# Fitting a helical minibinder to a MarR family regulator

How can a small protein cover nonpolar side chains without stranding the charged ones around them? That is the problem on this MarR family transcriptional regulator from Pedobacter, where leucines and isoleucines lie among lysines, a glutamate and a histidine. The binder has 73 residues and presents two helices to the site. All structures and binding verdicts here are computed, and none has been checked by experiment.

Target sequence: MENPLPTERLIFRLMDMLKKQMEKLATVQLAKLISPDFNLTYVPYFMSIGETGISNHELLEKIMVTKQGVSKIVKELERLELIYSVKSKQDARSIMIYLTKKGHILNIAIKKMAATTTAEYSNLLGAKKYEQLLDSLVKIQAHNQQLLEKIGRGTP

Starting binder: SGLTIPELMARVEGYVDQLEELIARYRENVAARAEAGNDDPEEAAEAKRRFEAERDEIEEPTGEELREIMTRN

Structure prediction before any mutation:
Amino acid sequence: MENPLPTERLIFRLMDMLKKQMEKLATVQLAKLISPDFNLTYVPYFMSIGETGISNHELLEKIMVTKQGVSKIVKELERLELIYSVKSKQDARSIMIYLTKKGHILNIAIKKMAATTTAEYSNLLGAKKYEQLLDSLVKIQAHNQQLLEKIGRGTP
Amino acid sequence: SGLTIPELMARVEGYVDQLEELIARYRENVAARAEAGNDDPEEAAEAKRRFEAERDEIEEPTGEELREIMTRN
């Protein structure tokens, strides 16, 4: 019998701990730019808006949350004055989402923080090993995406 | 750096003011093409590339400048 993988080596545990650590570090680093009740789990969705904005429909396609989940995130980001919405002139049912000035400042700060984190991990592991880590994560993500699509297709 | 926190914030806000002006011009181009019924994907890509080239000409705040704003009292 082979020995089971130690708990601290399970990918679920490693990913969960790393995500929590990165969120805690981001909270400290962004403290002067965000309100205390800013939910850092919204960062990927906030970053999906981009400098030039995004339609509500495009945002739904880019992220893995329900329509109600997107509406909640948008409402909260609007309350925090990080984004605003405008009805499209071309399609009145289409809502465009844009960054405010405060939103642009936060967007730039998050990008710079991400670049610093990249440099730190690259220095820690070496550039080649860090790039291999990223390539492996992308490959696993693509694999899981395909599995989720098969599950969705097989569900009547 | 040698700049105070208010001076660093003013530099960041100045950058964002210029960025917002470029974004407004880009949005006007998108709206004009849509009004004309022009959905040519190459023209859309070129407009985006032009925006990105102009944005890249503006001196962006450095990571260190932003870190000073976020970490100094």

Mutations always refer to the binder, and target residues are marked as such. Each design is built on the best design so far and compared with it.

## The two helices and the target's lysines

Q: What does E13N+G63A do to the starting binder?

A: The calculation strongly disfavors it, so the start is retained. In helix 1, E13 grazes target I105, and asparagine only grazes target I105 and K101. In helix 2, the new methyl group at 63 firms up a faint contact with target K112. These small shifts do not explain so large a loss.

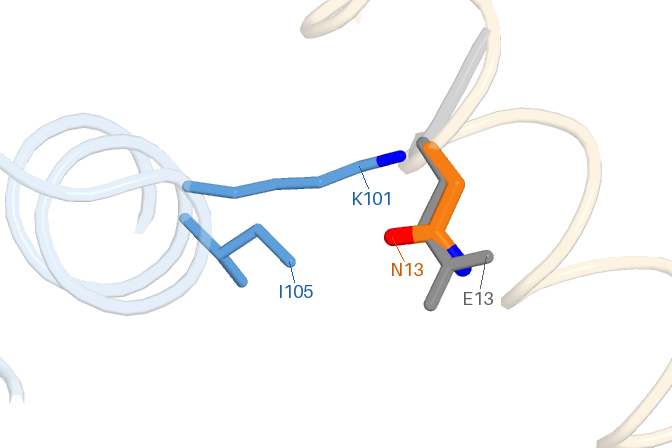
E13N beside target K101 and I105, with the old side chain gray, the new one orange and target residues blue. Only one of the repeated predictions is pictured each time, with dashes for its possible hydrogen bonds; the text follows the consensus of the predictions, so the two can differ.

Q: How does I5E+R67D compare with the start?

A: It is predicted to boost binding and becomes the best design so far. I5, in helix 1, had no lasting contact, whereas E5 forms a salt bridge with target K32. In helix 2, R67 only brushed target T116, whereas D67 pairs with target K112, which binder E60 and P61 release. The binder's C-terminal end also gains backbone hydrogen bonds to target A31 and K32. Added negative charge plausibly suits this lysine-rich surface, though neither mutation is tested alone.

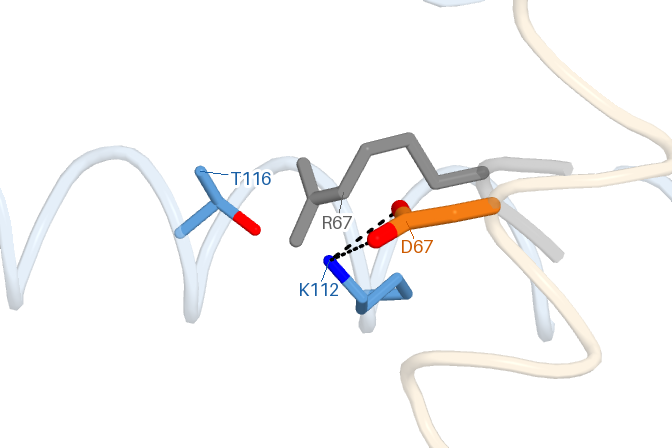
R67D with target K112 and T116.

Q: What happens with Y15L+G63A+E65L?

A: This design is far superior by the score, and all three mutations are carried forward. Y15 lay against target I108, but L15 makes no regular contact, and binder E59 now reaches that isoleucine. A63 rests on target K112, which glycine hardly touched, although D67 loses its salt bridge there. Position 65 stays off the target. Removing the tyrosine may let helix 2 settle differently, and alanine and leucine both suit helices. G63A also appeared in the losing first design, so it guarantees no gain.

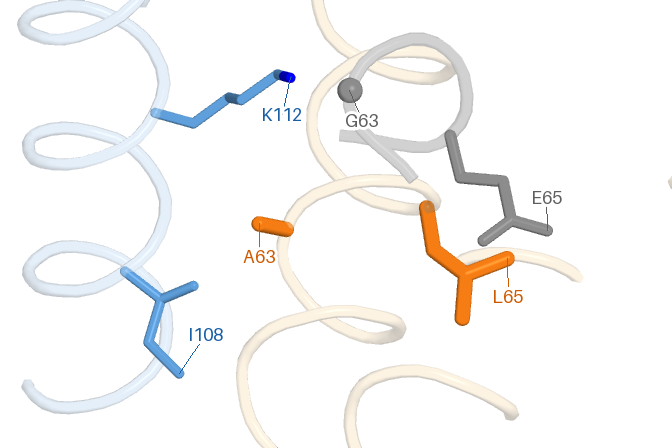
G63A and E65L near target I108 and K112, with the old binder laid onto the new pose.

## Around target H104, E51 and I105

Q: What is the effect of L19N+E20D in helix 1?

A: Binding is predicted to be weaker, and the pair is dropped. N19 meets target H104, which leucine only skimmed. E20 lay along target K101 and H104 and hydrogen-bonded to that lysine's backbone, while the shorter aspartate offers only a hydrogen bond to the histidine. Binder V16 also loses target K101. Reduced reach may be the cost, along with two residues less suited to a helix.

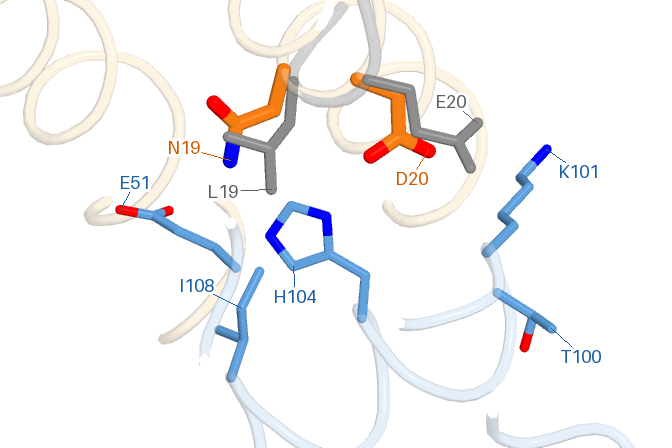
E20D and L19N among target E51, T100, K101, H104 and I108.

Q: How does helix 2 respond to F51K+R55F+L66W?

A: The design is much less likely to bind, by the model, and is set aside. Binder F51 covered target E51 and T52, but lysine scarcely reaches the threonine. F55 touches both, yet cannot reproduce arginine's salt bridge to target E51. L66 nestled among target L33, I105, I108 and A109, and the bulky tryptophan loses the last two while gaining target K32. Any of the three mutations could contribute.

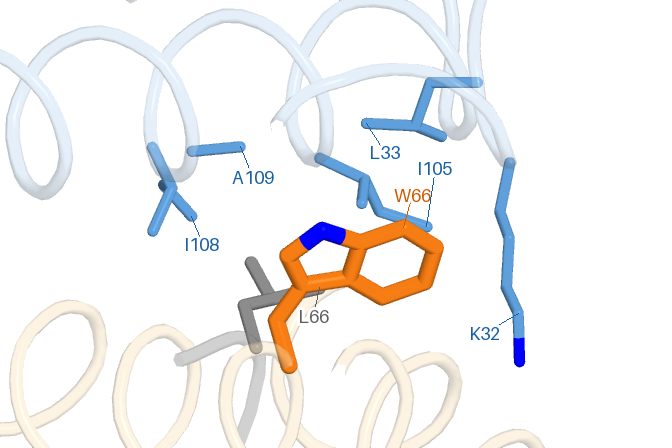
L66W with target K32, L33, I105, I108 and A109.

Q: What comes of I23N+R55A+T62L?

A: It is far inferior by the score and is not kept. In helix 1, N23 replaces isoleucine's packing against target E51 with a hydrogen bond to its backbone. A55 is too short to do more than graze that glutamate, and the salt bridge disappears. Position 62, in helix 2, touches target I108 either way. Uncovering the glutamate and removing its charge partner is a likely cause.

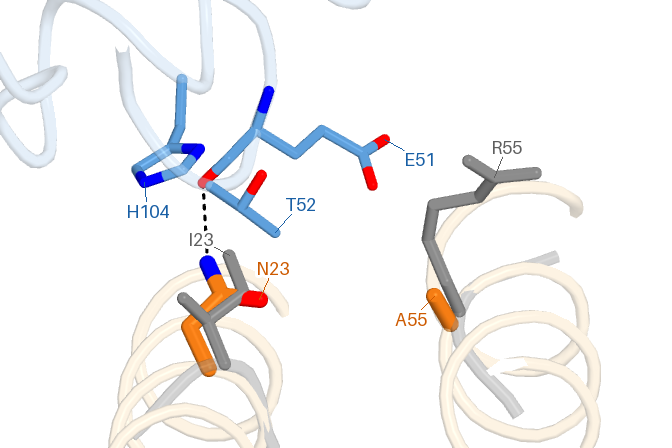
I23N and R55A with target E51, T52 and H104.

Q: How does V16M+E20K fare?

A: It is predicted to diminish binding and is discarded. Methionine keeps valine's contacts with target K101 and H104 and extends to target I105 and I108. K20, however, gives up all of glutamate's contacts, perhaps repelled by target K101. The wider reach at 16 is not enough to rescue the pair.

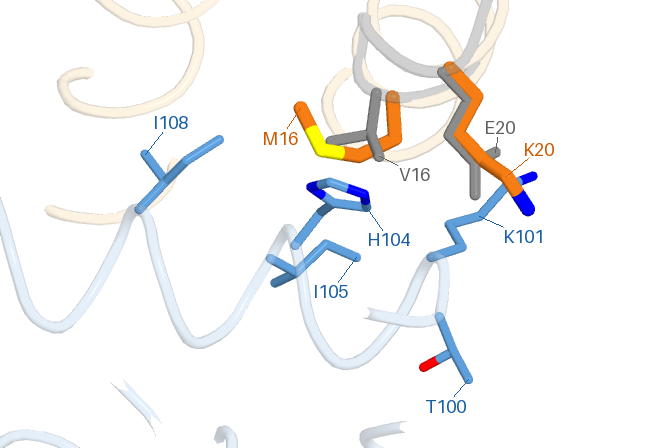
V16M and E20K with target T100, K101, H104, I105 and I108.

Q: What does E13W+L66M do?

A: The calculation disfavors it heavily, so neither mutation stays. W13 adds target I105 to the contact that glutamate made with target K101, but removes a negative charge beside that lysine. M66 holds target L33 and I105 while losing target I108 and A109, as tryptophan did. Leucine's compact, branched shape may fit this hollow better than a flexible chain.

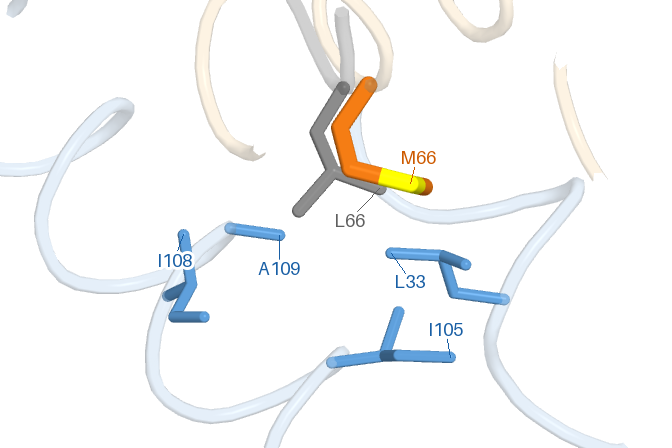
L66M with target L33, I105, I108 and A109.

## The flanks at target K32 and K112

Q: What follows from E5M+R72Q?

A: Predicted binding is essentially unchanged, and the best design so far stands. M5 still lies against target K32, without the salt bridge. In the C-terminal loop, Q72 loses the backbone hydrogen bond that R72 made to the same lysine, and binder I69 loses its own. These polar links seem dispensable, perhaps because water competes for them, though new contacts from binder V16 and M70 may compensate.

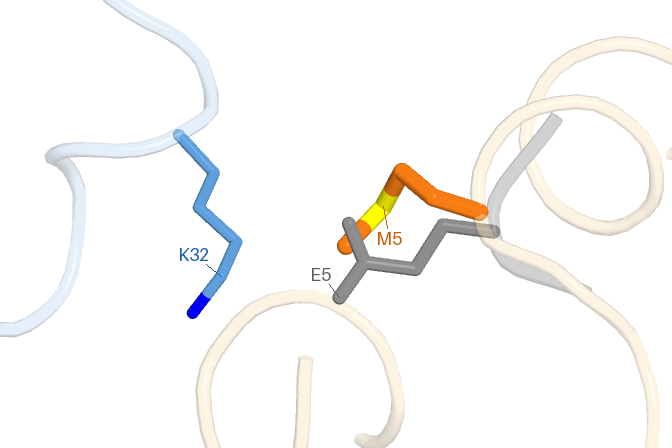
E5M beside target K32.

Q: How does V12I+R27S+A63L compare?

A: By the model it is less likely to bind, and it is left behind. In helix 1, I12 touches target I105 just as valine did, while S27 gives up arginine's contact with target Y98 on a strand. L63 adds target I108 to alanine's contact with target K112, but binder E64 loses its salt bridge to that lysine and binder Y26 loses target T52. Either the shortening at 27 or crowding at 63 could be responsible.

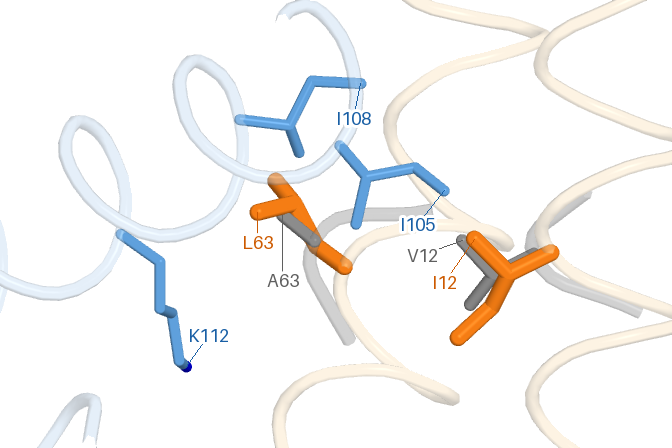
A63L and V12I with target I105, I108 and K112.

Q: What is the result of A63G+D67Y?

A: The score is about level, and the pair is not adopted. G63 only brushes target I108 and K112, where alanine sat against the lysine. Y67 keeps aspartate's contact with target K112 and extends to target T116. The ring may offset the lost methyl, or both positions may matter little. Evidently 67 need not be acidic here.

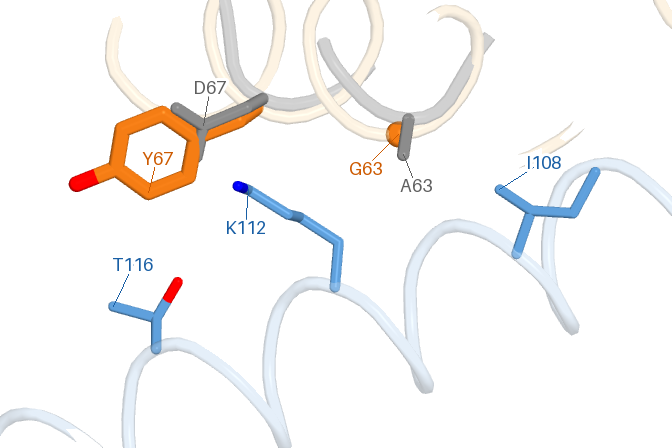
D67Y and A63G with target I108, K112 and T116.

## From target E51 across to L33

Q: What happens with I23R+L66W?

A: The design is far less likely to bind, by the model, and is rejected. It cannot be placed reliably on the target, so its contacts are unknown. Isoleucine lay against target E51, and leucine filled the hollow between target L33 and I108. Both replacements are larger and may not fit, and L66W has now appeared in two large losses.

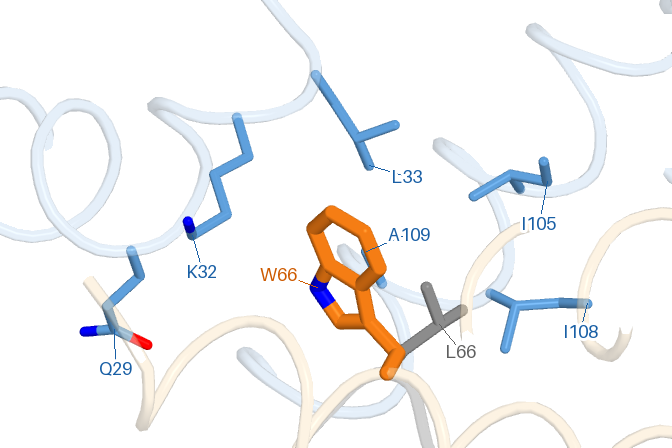
L66W with target Q29, K32, L33, I105, I108 and A109.

Q: How does I23V+E59R+D67F perform?

A: The calculation shows no clear preference, so nothing is carried forward. V23 keeps target E51 and adds target T52, while F67, like tyrosine, touches target K112 and T116. Position 59, in helix 2, sits between opposite charges: glutamate pairs with target K111 but lies close to target E51. Arginine reverses that arrangement, keeps target I108 and hydrogen-bonds to target N107. One attraction and one repulsion remain, which may explain the tie.

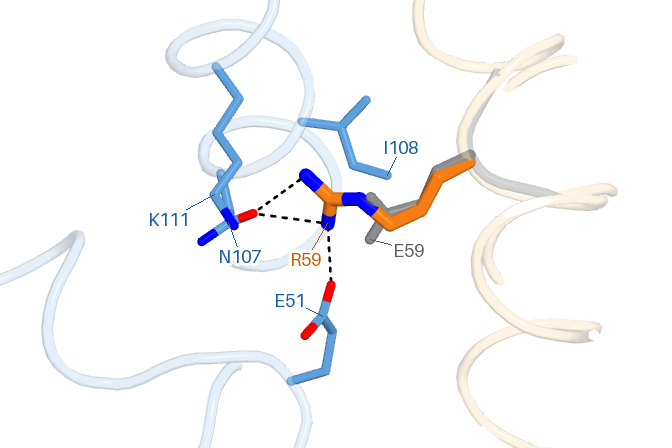
E59R among target E51, N107, I108 and K111.

Q: What does E59D+R72Y bring?

A: It is inferior by the score and is dropped. D59 has the same neighbors as glutamate, including the salt bridge to target K111. Y72 loses the backbone hydrogen bond to target K32, as does binder I69, but R72Q brought the same losses in a neutral design. The contacts therefore leave the decline unexplained, although aspartate's weaker helix preference could play a part.

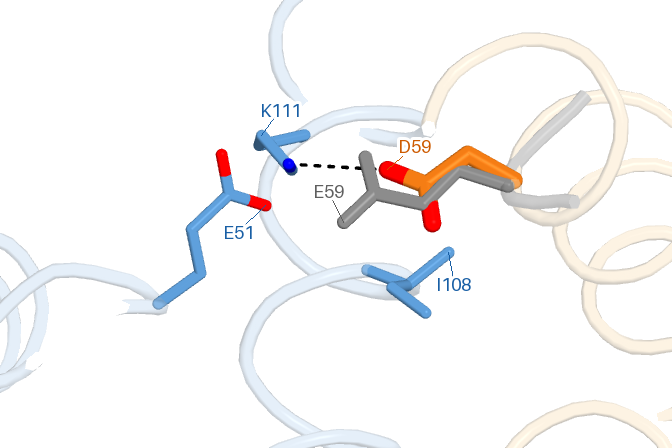
E59D with target E51, I108 and K111.

Q: What is the effect of E5P+F51E?

A: It is predicted to bind more weakly and is not retained. Proline at 5 abandons target K32. At binder position 51, glutamate hardly reaches target T52, whereas phenylalanine covered both it and target E51, and binder Y26 also slips off the threonine. Losing the ring plausibly hurts, as it may have with F51K, and proline could disturb the start of helix 1.

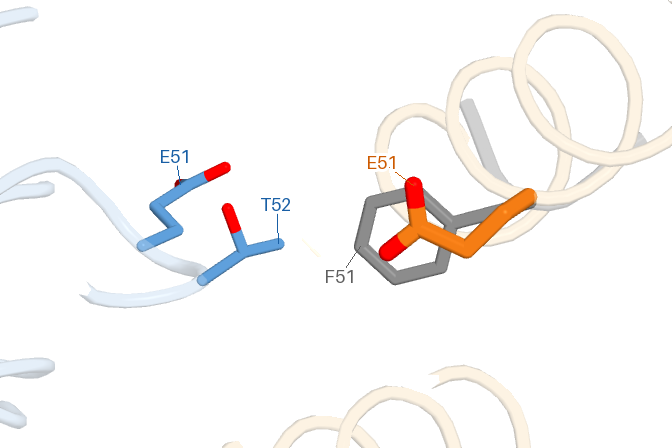
The binder's F51E beside target E51 and T52.

Q: How does E5P+L66G fare?

A: The calculation disfavors it by a wide margin, and it is discarded. P5 again leaves target K32. G66 has no side chain to offer target L33, I105, I108 or A109, and binder M70 also loses target A109. Since the other E5P design loses less, the emptied hollow and a more flexible helix 2 are the likelier main causes.

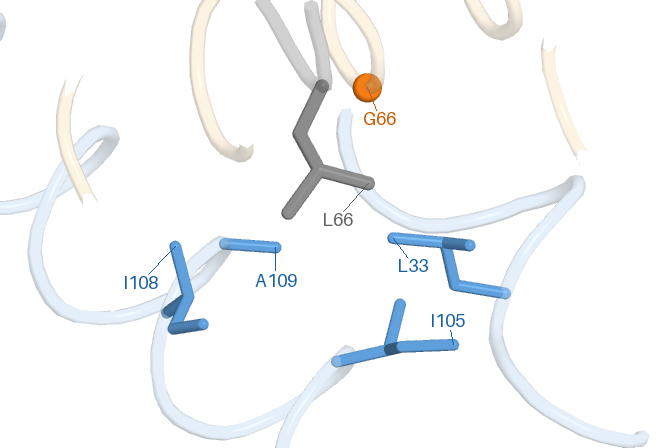
L66G with target L33, I105, I108 and A109.

Q: What comes of L19Y+M70N?

A: The pair is predicted to diminish binding and is set aside. Y19 presses against target E51, H104 and I108, where leucine only skimmed the last two, but binder V16 loses target H104. Near the end of helix 2, M70 lay on target L33 and A109, while the short, polar asparagine merely grazes target Q29, K32 and L33. Lost nonpolar cover may outweigh whatever the tyrosine adds.

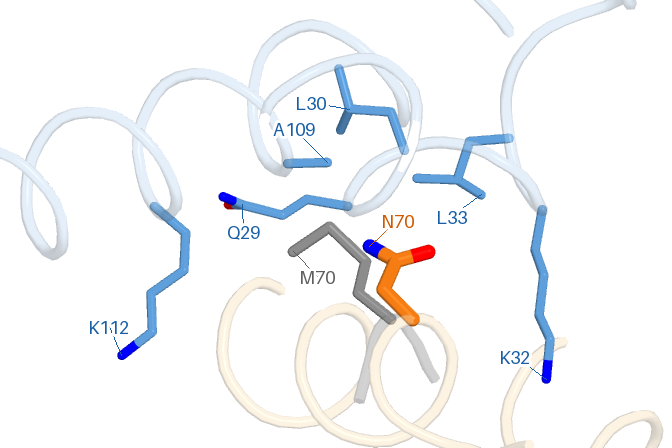
M70N among target Q29, L30, K32, L33, A109 and K112.

Q: What does E5Q+R55K change?

A: The model rates it about equally likely to bind, so the best design so far remains. Q5 loses the salt bridge and retains only a faint contact with target K32. K55 preserves arginine's packing and salt bridge with target E51, though it comes near the like charge of target K111. Set beside the phenylalanine and alanine variants, this suggests that 55 benefits from a long, positive side chain.

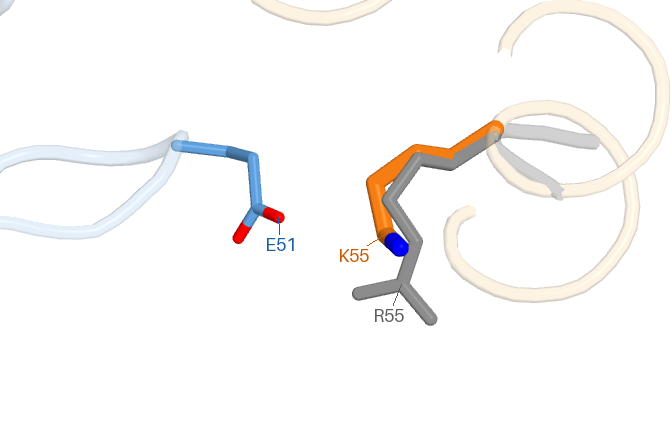
R55K beside target E51.

Q: How does N38D+F51W+E59D compare?

A: It is far inferior by the score and is rejected. No trustworthy bound arrangement emerges, so new contacts cannot be described. N38 was in a loop with no lasting target contact, F51 covered target E51 and T52, and E59 bridged to target K111. Tryptophan may be too large at 51, but E59D also featured in an earlier loss.

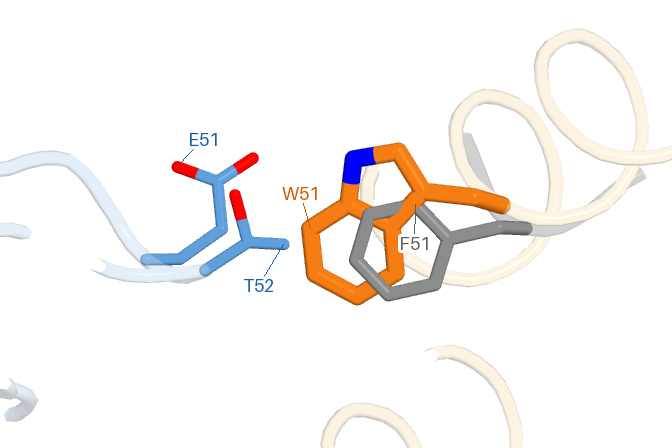
F51W near target E51 and T52, with the variant laid onto the earlier design's pose.

## The whole interface

The best design overall is the third, which differs from the start by I5E+Y15L+G63A+E65L+R67D. It is far superior to the start by the score, and its interface is predicted with confidence.

Final binder: SGLTEPELMARVEGLVDQLEELIARYRENVAARAEAGNDDPEEAAEAKRRFEAERDEIEEPTAELLDEIMTRN

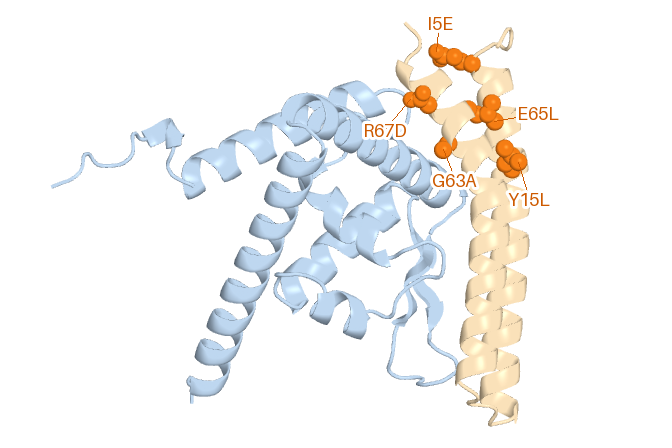
The final complex, with the target pale blue, the binder pale orange and side chains that differ from the start as orange spheres.

Because mutations always come in groups, preferences at single positions are inferences. The predictions favor a nonpolar anchor made of binder L66, against target L33, I105, I108 and A109, with binder M70 alongside. Every design that replaces L66, whether with tryptophan, methionine or glycine, does much worse.

Around target E51 and T52, they favor phenylalanine at binder position 51, isoleucine or valine at 23, and arginine or lysine at 55. Along target K101 and H104, they favor binder V16 and a glutamate at 20. Target I108 is covered by binder T62 and a long side chain of either charge at 59, with leucine replacing the original tyrosine at 15.

The flanks are more forgiving: binder position 5 accepts glutamate, glutamine or methionine, and 67 accepts aspartate, tyrosine or phenylalanine. The calculations argue against proline at 5, aspartate at 59, a shorter or positive residue at 20, and small polar residues at 23 or 70. They also give no reason to add bulk simply to touch more of the target.